Mutating a minibinder against a DUF1269 protein from Microthrix

Target sequence: MGYGPIEIIVVVFEGYQFTGEILPELKRLVDTGTITIIDGVFVRKDADGSITSQELDELTDDQNARALIDVLERVDALVSDEDIAELANEMEPGTAAALLAFEHTWAKPFQAAIVASGGKLRANVRVPGSVADEVFAAITELDS

Starting minibinder: SKKKMLLNIFKRFLRLFKDDSAEEILDVVIDLLLNVKDNEVISKRVAGFDIEVDRDGDIYIISITKDGYILRIIIKESFKKGLQ

Predicted complex (target, then binder):
């Protein structure tokens, strides 16, 4: 496989504020080549219980992700209208959710370098978000 | 039900591997959710998948990983309570 790690996220938000801040950040990550969005939808449940959904078509890179999209479609792993309805049924009124599938494109050169050195990636080590934030802040200051 | 929703998500993810262990994975995920302490990460490997639950207050992050594919589900305490 020539892909970086593929992640499928399901996030349930409280309040609409979080969805408004997330779209610009997703666009930044796509524009910098950090991630490649394969599929995505935002779902909103209004206070009266009505459901709206918004596809992330403008952020999806169909050409670069075509092979992954074809695989997901073939095995029926993409989100369906039925899945959205089931998620919406479990959501509280006045909340939102996101379903997102993407490649960690940033990881591809790192994985390639490990393989080229005769190594093999054998572990996923998870760093707590607060530690990761401190590391990223330090890296950003060095680049300035 | 919330259990059914998670089971369907797991089944769709597992189709990438032509694997039908979704109910076994659900049982493990529920067990991890019930046992994880605040500010703790606990994990288990089952059916070739690495399963991890990370808790920060009332937020729970479930991660299921195999072969460079990651399913990540983020829920709150109220959703977790509905899994019983």
């Amino acid at each position: 496989m020539g892909y970086g790690p593929i992640e499928i996220i399901v996030v349930v938000f409280e309040g609409y504020q979080f969805t408004g801040e997330i779209l610009p950040e997703l666009k930044r990550l796509v524009d910098t080549g950090t991630i490649t969005i394969i599929d995505g939808v935002f779902v909103r449940k209004d206070a009266d219980g009505s459901i709206t959904s918004q596809e992330l078509d403008e952020l999806t890179d169909d050409q670069n992700a075509r092979a992954l999209i074809d695989v997901l479609e073939r095995v029926d792993a993409l989100v369906s209208d039925e899945d959205i309805a089931e998620l919406a049924n479990e959501m509280e009124p006045g909340t939102a959710a996101a379903l997102l599938a993407f490649e960690h494109t940033w990881a591809k050169p790192f994985q390639a370098a490990i393989v080229a050195s005769g190594g093999k990636l054998r572990a996923n080590v998870r760093v707590p978000g607060s530690v990761a934030d401190e590391v990223f802040a330090a890296i950003t200051e060095l680049d300035s | 039900s919330k259990k059914k929703m998670l089971l369907n998500i797991f089944k769709r993810f597992l189709r990438l591997f032509k694997d039908d262990s979704a109910e076994e994975i659900l049982d493990v995920v529920i067990d991890l959710l019930l046992n994880v302490k605040d500010n703790e990460v606990i994990s288990k490997r089952v059916a070739g998948f690495d399963i991890e639950v990370d808790r920060d207050g009332d937020i729970y992050i479930i991660s299921i990983t195999k072969d460079g594919y990651i399913l990540r589900i983020i829920i709150k305490e109220s959703f977790k309570k509905g899994l019983q």

The target is a DUF1269 domain-containing protein from Microthrix, and the sequence shown may be just one domain of it. The surface of interest includes a largely hydrophobic strand from Ile6 to Glu14, the N-terminal loop before it, and an acid-rich stretch of loop and helix from Val75 to Glu92. The binder has 84 residues and mixes helices with strands.

All structures and binding outcomes here come from prediction, and none has been measured. Every mutation is in the binder, and each trial is compared with the baseline, the best design so far. At first this is the starting design, which the model cannot place on the target with confidence.

Trial 1. Arg12Glu + Arg15His gives a poorer predicted binder. Both positions lie in the binder's first helix, where one positive charge is reversed and another largely neutralized. That could be unhelpful near an acidic surface, but neither design has a reliable pose in which to check. The starting design remains the baseline.

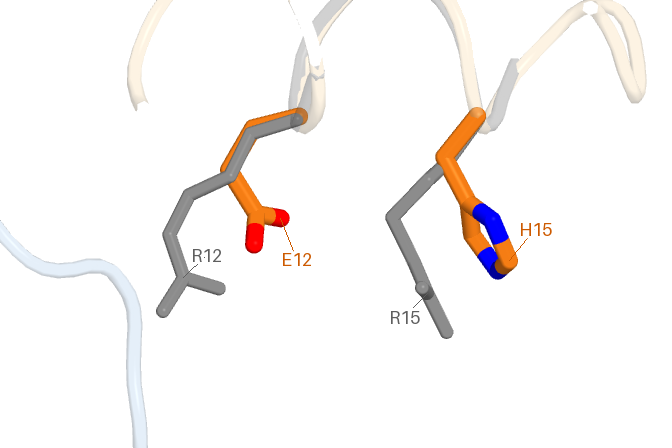
Arg12Glu + Arg15His, with the old binder laid onto the new pose and no target residue near enough to draw; close-ups show old side chains in gray, new ones in orange and target residues in blue. In every panel, a dashed line is a polar contact in that particular model; only those that persist from model to model count as bonds in the text.

Trial 2. With Ile70Leu + Ile73Leu, the modelled interface deteriorates. Both mutations keep the size and hydrophobicity of side chains in the fourth strand while removing their beta-branching. Leucine generally favors strands less than isoleucine does, though without a settled pose this is only a possible cause. The pair is dropped.

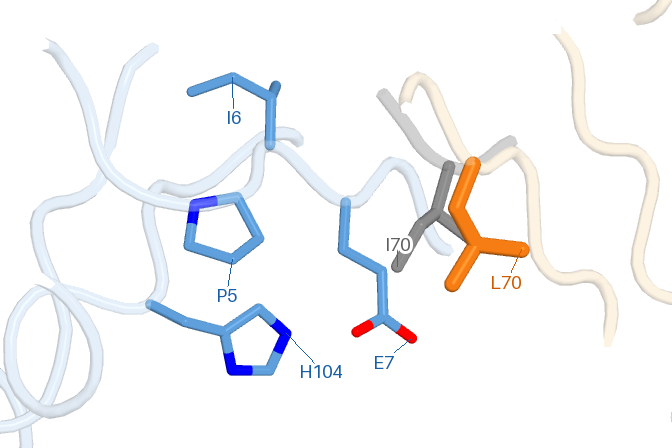
Ile70Leu, drawn with target Pro5, Ile6, Glu7 and His104.

Trial 3. Leu16Phe + Ile70Leu is expected to reduce affinity. An aromatic ring enters the first helix, alongside the same strand mutation as before. The binder still has no definite position on the target, so neither mutation can be singled out, and neither is kept.

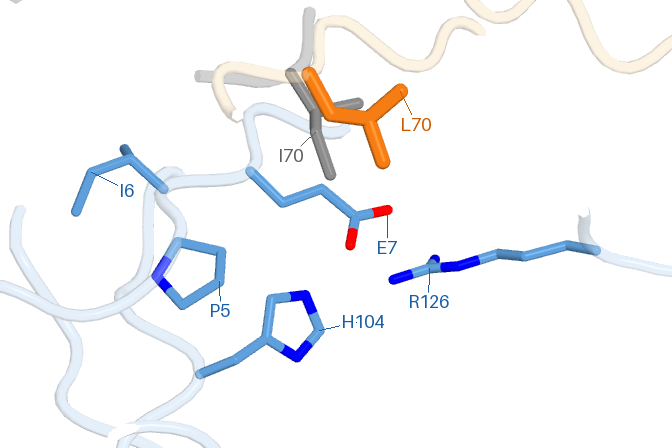
Ile70Leu, with target Pro5, Ile6, Glu7, His104 and Arg126 around it.

Trial 4. After Arg15Tyr + Phe79Asn, the modelled interaction gets weaker. The first helix loses a positive charge, and the third trades a hydrophobic ring for a small amide. There are no trustworthy contacts to explain the result, and the baseline stands.

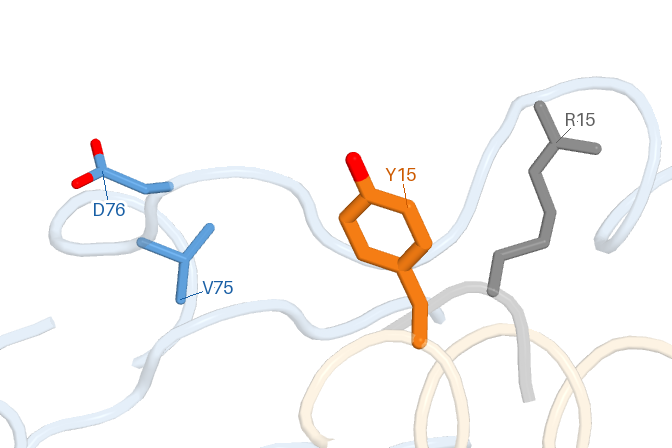
Arg15Tyr beside target Val75 and Asp76.

Trial 5. Leu16Arg on its own yields a poorer predicted binder. A hydrophobic side chain in the first helix becomes long and positively charged. The docking stays uncertain, so this tells us little about what position 16 would meet in a complex. The mutation is set aside.

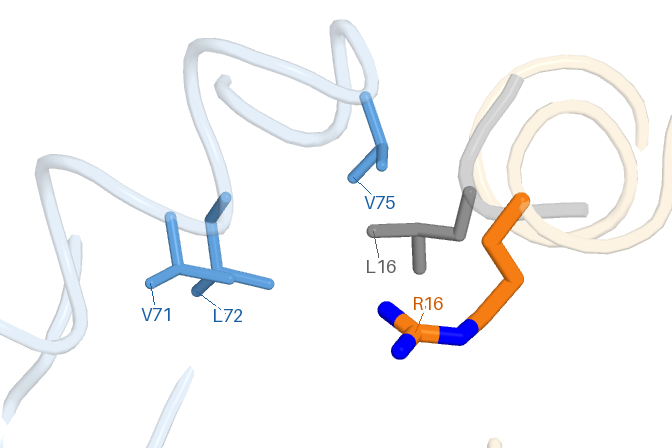
Leu16Arg near target Val71, Leu72 and Val75.

Trial 6. Ile74Val + Lys76Ile makes the modelled interface deteriorate. In the fourth strand, one hydrophobic side chain shrinks and a lysine becomes nonpolar. Both new residues are comfortable in strands, but no convincing complex emerges and the pair is discarded.

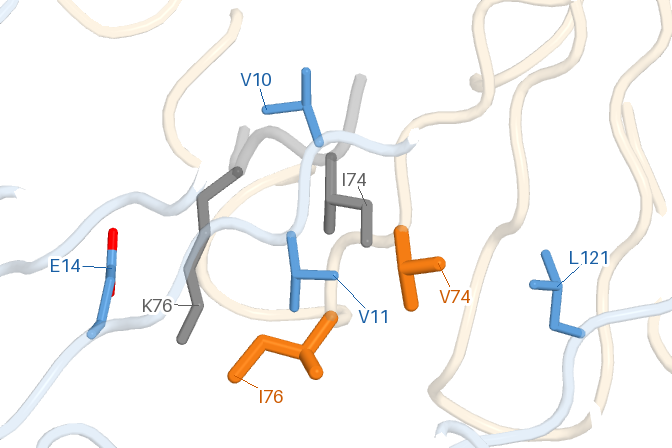
Ile74Val + Lys76Ile, shown with target Val10, Val11, Glu14 and Leu121.

Trial 7. Ile70Asn + Lys76Phe is expected to lower affinity. The fourth strand becomes more polar near its start and aromatic near its end. Asparagine is a weak strand former, which may matter, but the placement is again too doubtful to interpret. We keep the starting design.

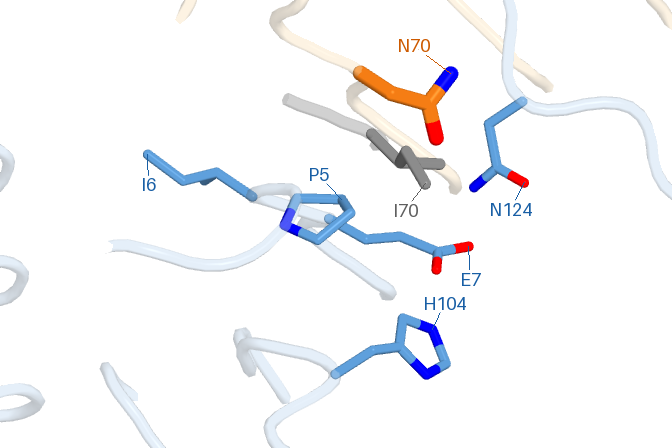
Ile70Asn among target Pro5, Ile6, Glu7, His104 and Asn124.

Trial 8. For Glu52Tyr + Ser63Ala, the modelled interaction gets weaker. The second strand exchanges an acid for an aromatic ring, and the third loses a hydroxyl. With no dependable pose before or after, the cause is unclear, and neither mutation goes forward.

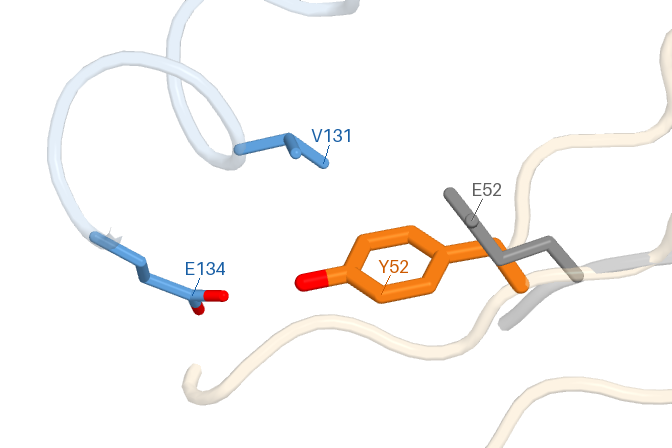
Glu52Tyr with target Val131 and Glu134, the old binder laid onto the new pose.

Trial 9. With Gly68Asn, the modelled interface improves greatly. The binder now takes up a defined pose. Asn68, in the loop leading into the fourth strand, hydrogen-bonds to the backbone of target Tyr3 and Gly4 and to target Gln111, while its own backbone pairs with target Ile6. Glycine has no side chain to offer, whereas an amide can both donate and accept hydrogen bonds. It plausibly fixes this loop against the target's N-terminus and sets the following strand in register. This design becomes the baseline.

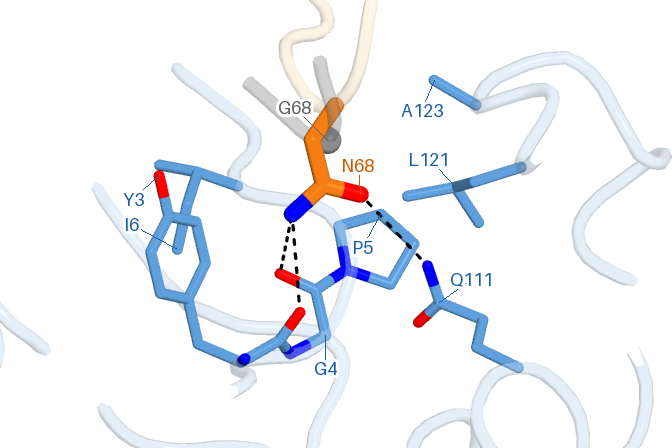
Gly68Asn with target Tyr3, Gly4, Pro5, Ile6 and Gln111.

Trial 10. Ile73Tyr produces a much poorer predicted binder. In the baseline, Ile73 in the fourth strand rests against target Val10, and with tyrosine the model can no longer place the binder reliably. A large ring bearing a hydroxyl probably fits badly where a compact aliphatic side chain met the target's strand. Ile73 stays.

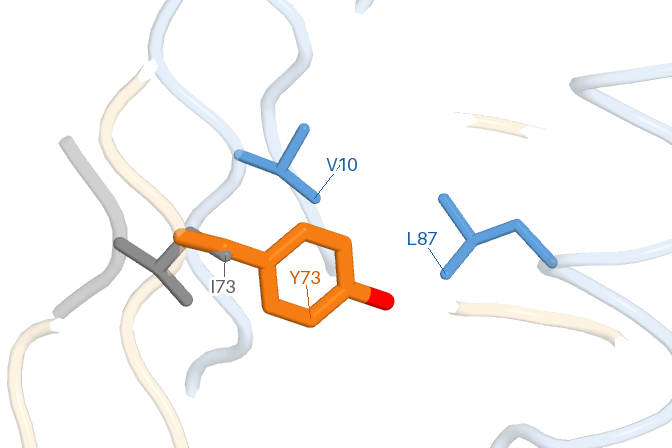
Ile73Tyr next to target Val10 and Leu87.

Trial 11. Asp54Glu + Lys76Pro is expected to enhance affinity. Binder position 54, in the second strand, makes no consistent contact with the target as either acid. At the end of the fourth strand, Lys76 gives up a salt bridge to target Asp143, and Pro76 lies against target Val12 and Glu14 instead. Proline often disrupts the middle of a strand, but at the end its rigid ring may supply a useful nonpolar contact. That makes it the likelier contributor, although the mutations are not tested separately. Both enter the baseline.

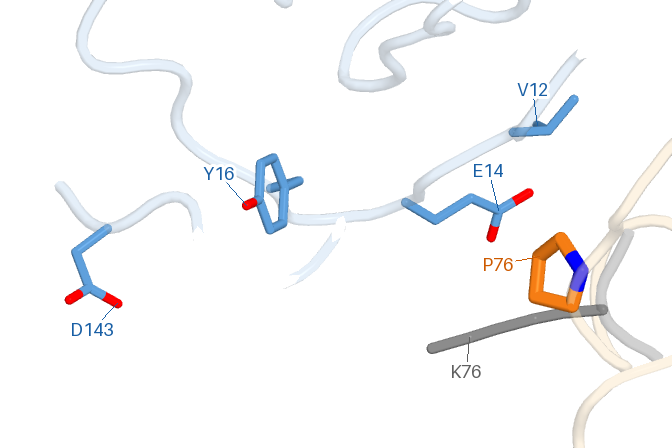
Lys76Pro, drawn with target Val12, Glu14, Tyr16 and Asp143.

Trial 12. On making Arg12Ser + Arg15Gln, the modelled interaction gets weaker. Binder Arg12 forms salt bridges with target Asp76 and Asp83, hydrogen-bonds to the backbone of target Asp76 and Leu78, and touches target Ala77. Binder Arg15 also pairs with target Asp76. Ser12 manages only to rest against target Leu78, and Gln15 has no lasting contact. This acidic patch seems to need the reach and charge of arginine, though the loss cannot be divided between the positions. Both arginines are retained.

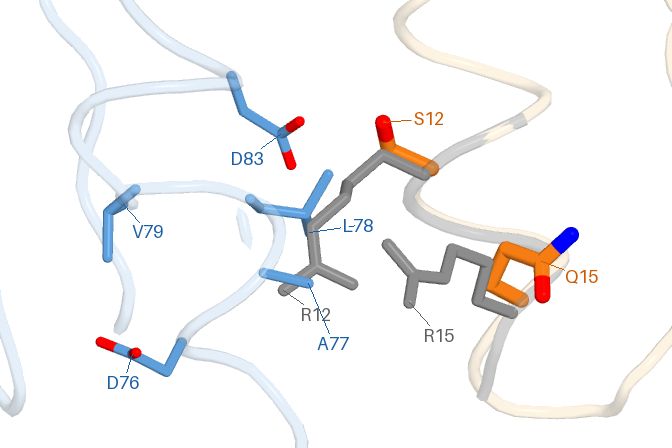
Arg12Ser + Arg15Gln facing target Asp76, Ala77, Leu78, Val79 and Asp83.

Trial 13. Asn8Tyr + Phe13Met, both in the first helix, gives a poorer predicted binder. Asn8 only grazes target Glu86 and Glu90, whereas Tyr8 hydrogen-bonds to target Asp83 and lies against target Glu86 and Leu87. Met13 meets target Ile8 more fully than Phe13 does. Elsewhere, binder Lys2, Met5 and Leu16 gain contacts with target Glu14, Met91 and Ile8 respectively, while binder Ile74 loses target Phe136. These mostly favorable-looking changes do not explain the decline, and the baseline is unchanged.

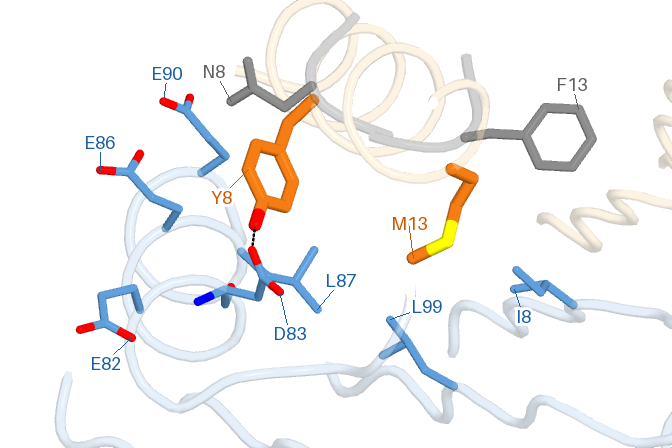
Asn8Tyr + Phe13Met with target Ile8, Asp83, Glu86, Leu87 and Glu90.

Trial 14. Ile59Val + Asn68Gln leaves the modelled interface essentially unchanged. Shortening binder Ile59, in the third strand, removes its contact with target Phe136. Gln68 lacks the hydrogen bonds that Asn68 makes to target Gly4 and Gln111, but it leans on target Tyr3, bonds to that residue's backbone and preserves the pairing with target Ile6. Either amide therefore seems able to hold the N-terminal loop. With no clear gain, the baseline keeps Ile59 and Asn68.

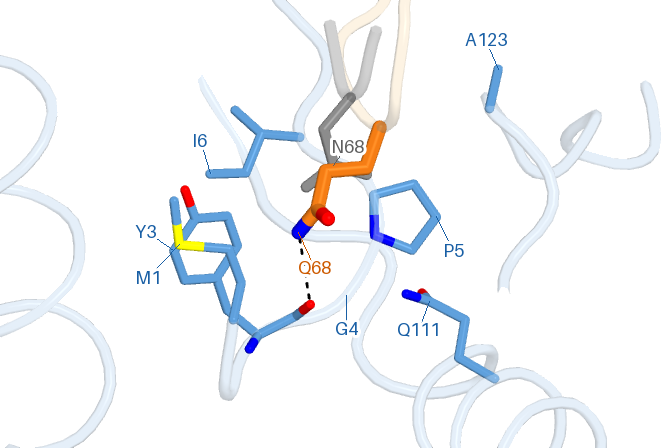
Asn68Gln alongside target Tyr3, Gly4, Ile6 and Gln111.

Trial 15. Ser1Arg + Arg72His is expected to reduce affinity sharply. The backbone of binder Ser1 hydrogen-bonds to target Glu90, which Arg1 merely brushes. In the fourth strand, His72 keeps the backbone pairing with target Ile8 and Val10 and still lies across target Glu7 and Ile9, but the salt bridge from Arg72 to that glutamate becomes a simple hydrogen bond. Binder Ile74 also loses target Phe136. The missing charge pair is a reasonable suspect, although position 1 may share the blame. Both mutations are rejected.

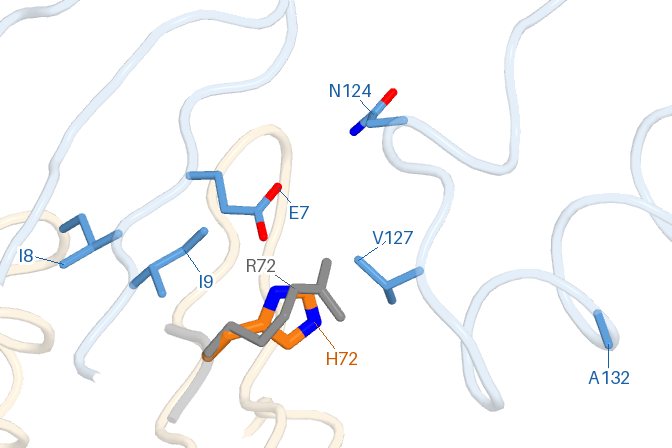
Arg72His over target Glu7, Ile8 and Ile9.

Trial 16. With Arg72Phe alone, the modelled interface deteriorates severely. Where Arg72 bridged to target Glu7 and covered target Ile9, there is now no credible pose at all. Phenylalanine offers hydrophobic surface but nothing for a carboxylate. Taken with the histidine result, this suggests that the position needs both a long aliphatic stem and a positive tip. Arg72 remains.

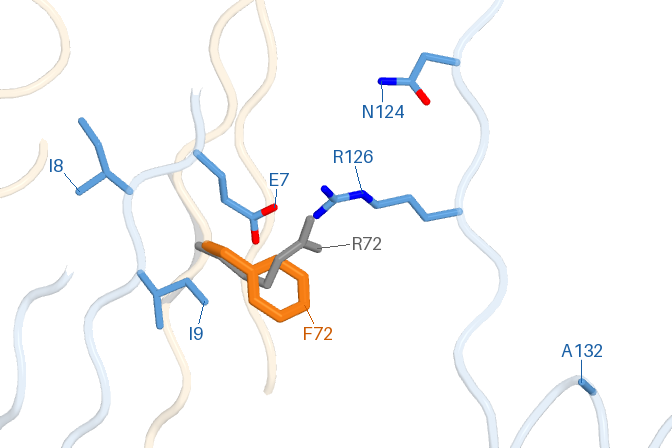
Arg72Phe, shown with target Glu7, Ile8, Ile9, Asn124 and Arg126.

Trial 17. Arg15His + Leu71Ile makes a far poorer predicted binder. His15 loses the salt bridge to target Asp76 and only skims that residue and target Val75. Ile71, in the fourth strand, contacts target Ile8 as the leucine did. The pose also shifts: binder Asn68 gains a contact with target Pro5, while binder Arg72 and Ile74 come away from target Ile9 and Phe136 respectively. The lost charge fits the other replacements of Arg15, but the new branching at position 71 could also have moved the binder. Neither mutation is adopted.

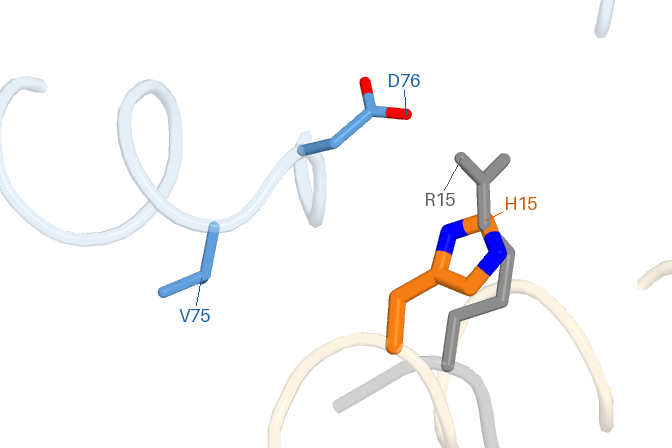
Arg15His opposite target Val75 and Asp76.

Trial 18. With Asn8Val + Leu16Arg, the modelled interaction gets stronger. Val8 nestles against target Glu86, Leu87 and Glu90, where Asn8 hardly made contact. Arg16 exchanges leucine's contact with target Ala77 for a hydrogen bond to the backbone of target Val75. Binder Lys2 gains a salt bridge to target Glu14, and binder Met5 reaches target Val12 and Met91. In return, binder Ser1 loses its bond to target Glu90, and binder Arg12 leaves target Ala77. The first helix appears better seated, though neither mutation can claim the credit alone. Leu16Arg fared worse in trial 5, so its value may depend on an established pose or on Val8. Both are carried forward.

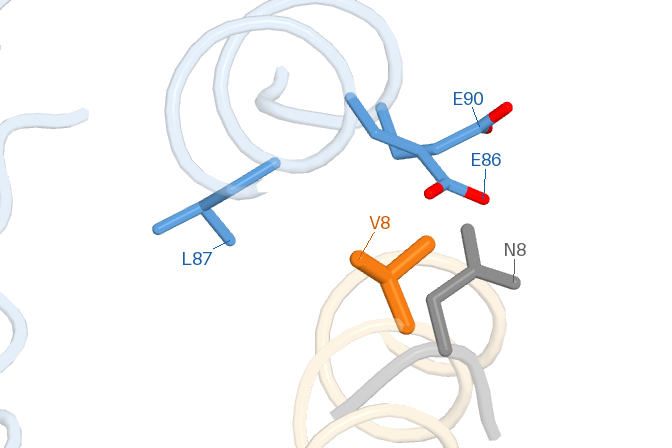
Asn8Val against target Glu86, Leu87 and Glu90.

The best design overall is that of trial 18, carrying Asn8Val + Leu16Arg + Asp54Glu + Gly68Asn + Lys76Pro. It is a far better predicted binder than the starting design, and its interface is modelled with confidence.

Final minibinder: SKKKMLLVIFKRFLRRFKDDSAEEILDVVIDLLLNVKDNEVISKRVAGFDIEVERDGDIYIISITKDNYILRIIIPESFKKGLQ

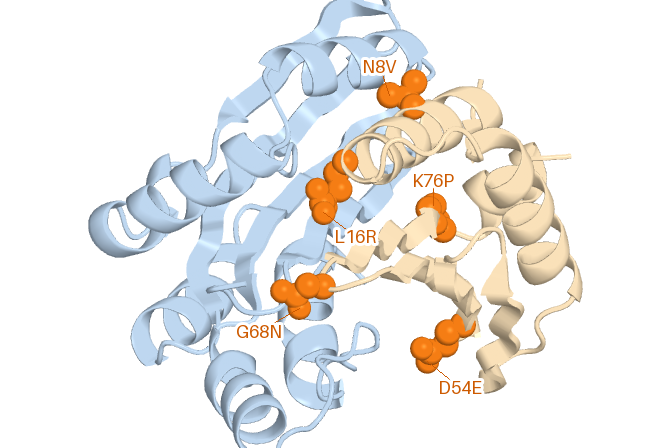
The whole final complex, with the target in pale blue, the binder in pale orange and side chains that differ from the start as orange spheres.

The predictions favor a binder that pairs a strand with the target's own. Binder Asn68, Ile70, Arg72 and Ile74 make backbone hydrogen bonds along target Ile6 to Val12. This arrangement is best served by an amide at binder position 68 for the target's N-terminal loop, arginine at 72 for target Glu7, and aliphatic side chains at 70, 71 and 73 to 75. Binder Tyr69 covers target Tyr3 and Ile6 at one end, while Pro76 and Phe79 cover target Val12 at the other.

Beside that strand, the models favor a helix with nonpolar side chains at binder positions 5, 8 and 9, gathered around target Leu87. Arginines at 12 and 15 answer target Asp76 and Asp83, and Arg16 reaches the backbone of target Val75. At the rim, binder Lys2 pairs with target Glu14 and Glu92, and binder Glu52 with target Arg126, although these links are not tested in isolation. The predictions argue against glycine at binder position 68, against aromatic rings at 72 or 73 and, less decisively because those mutations came in pairs, against removing the positive charge at 12 or 15.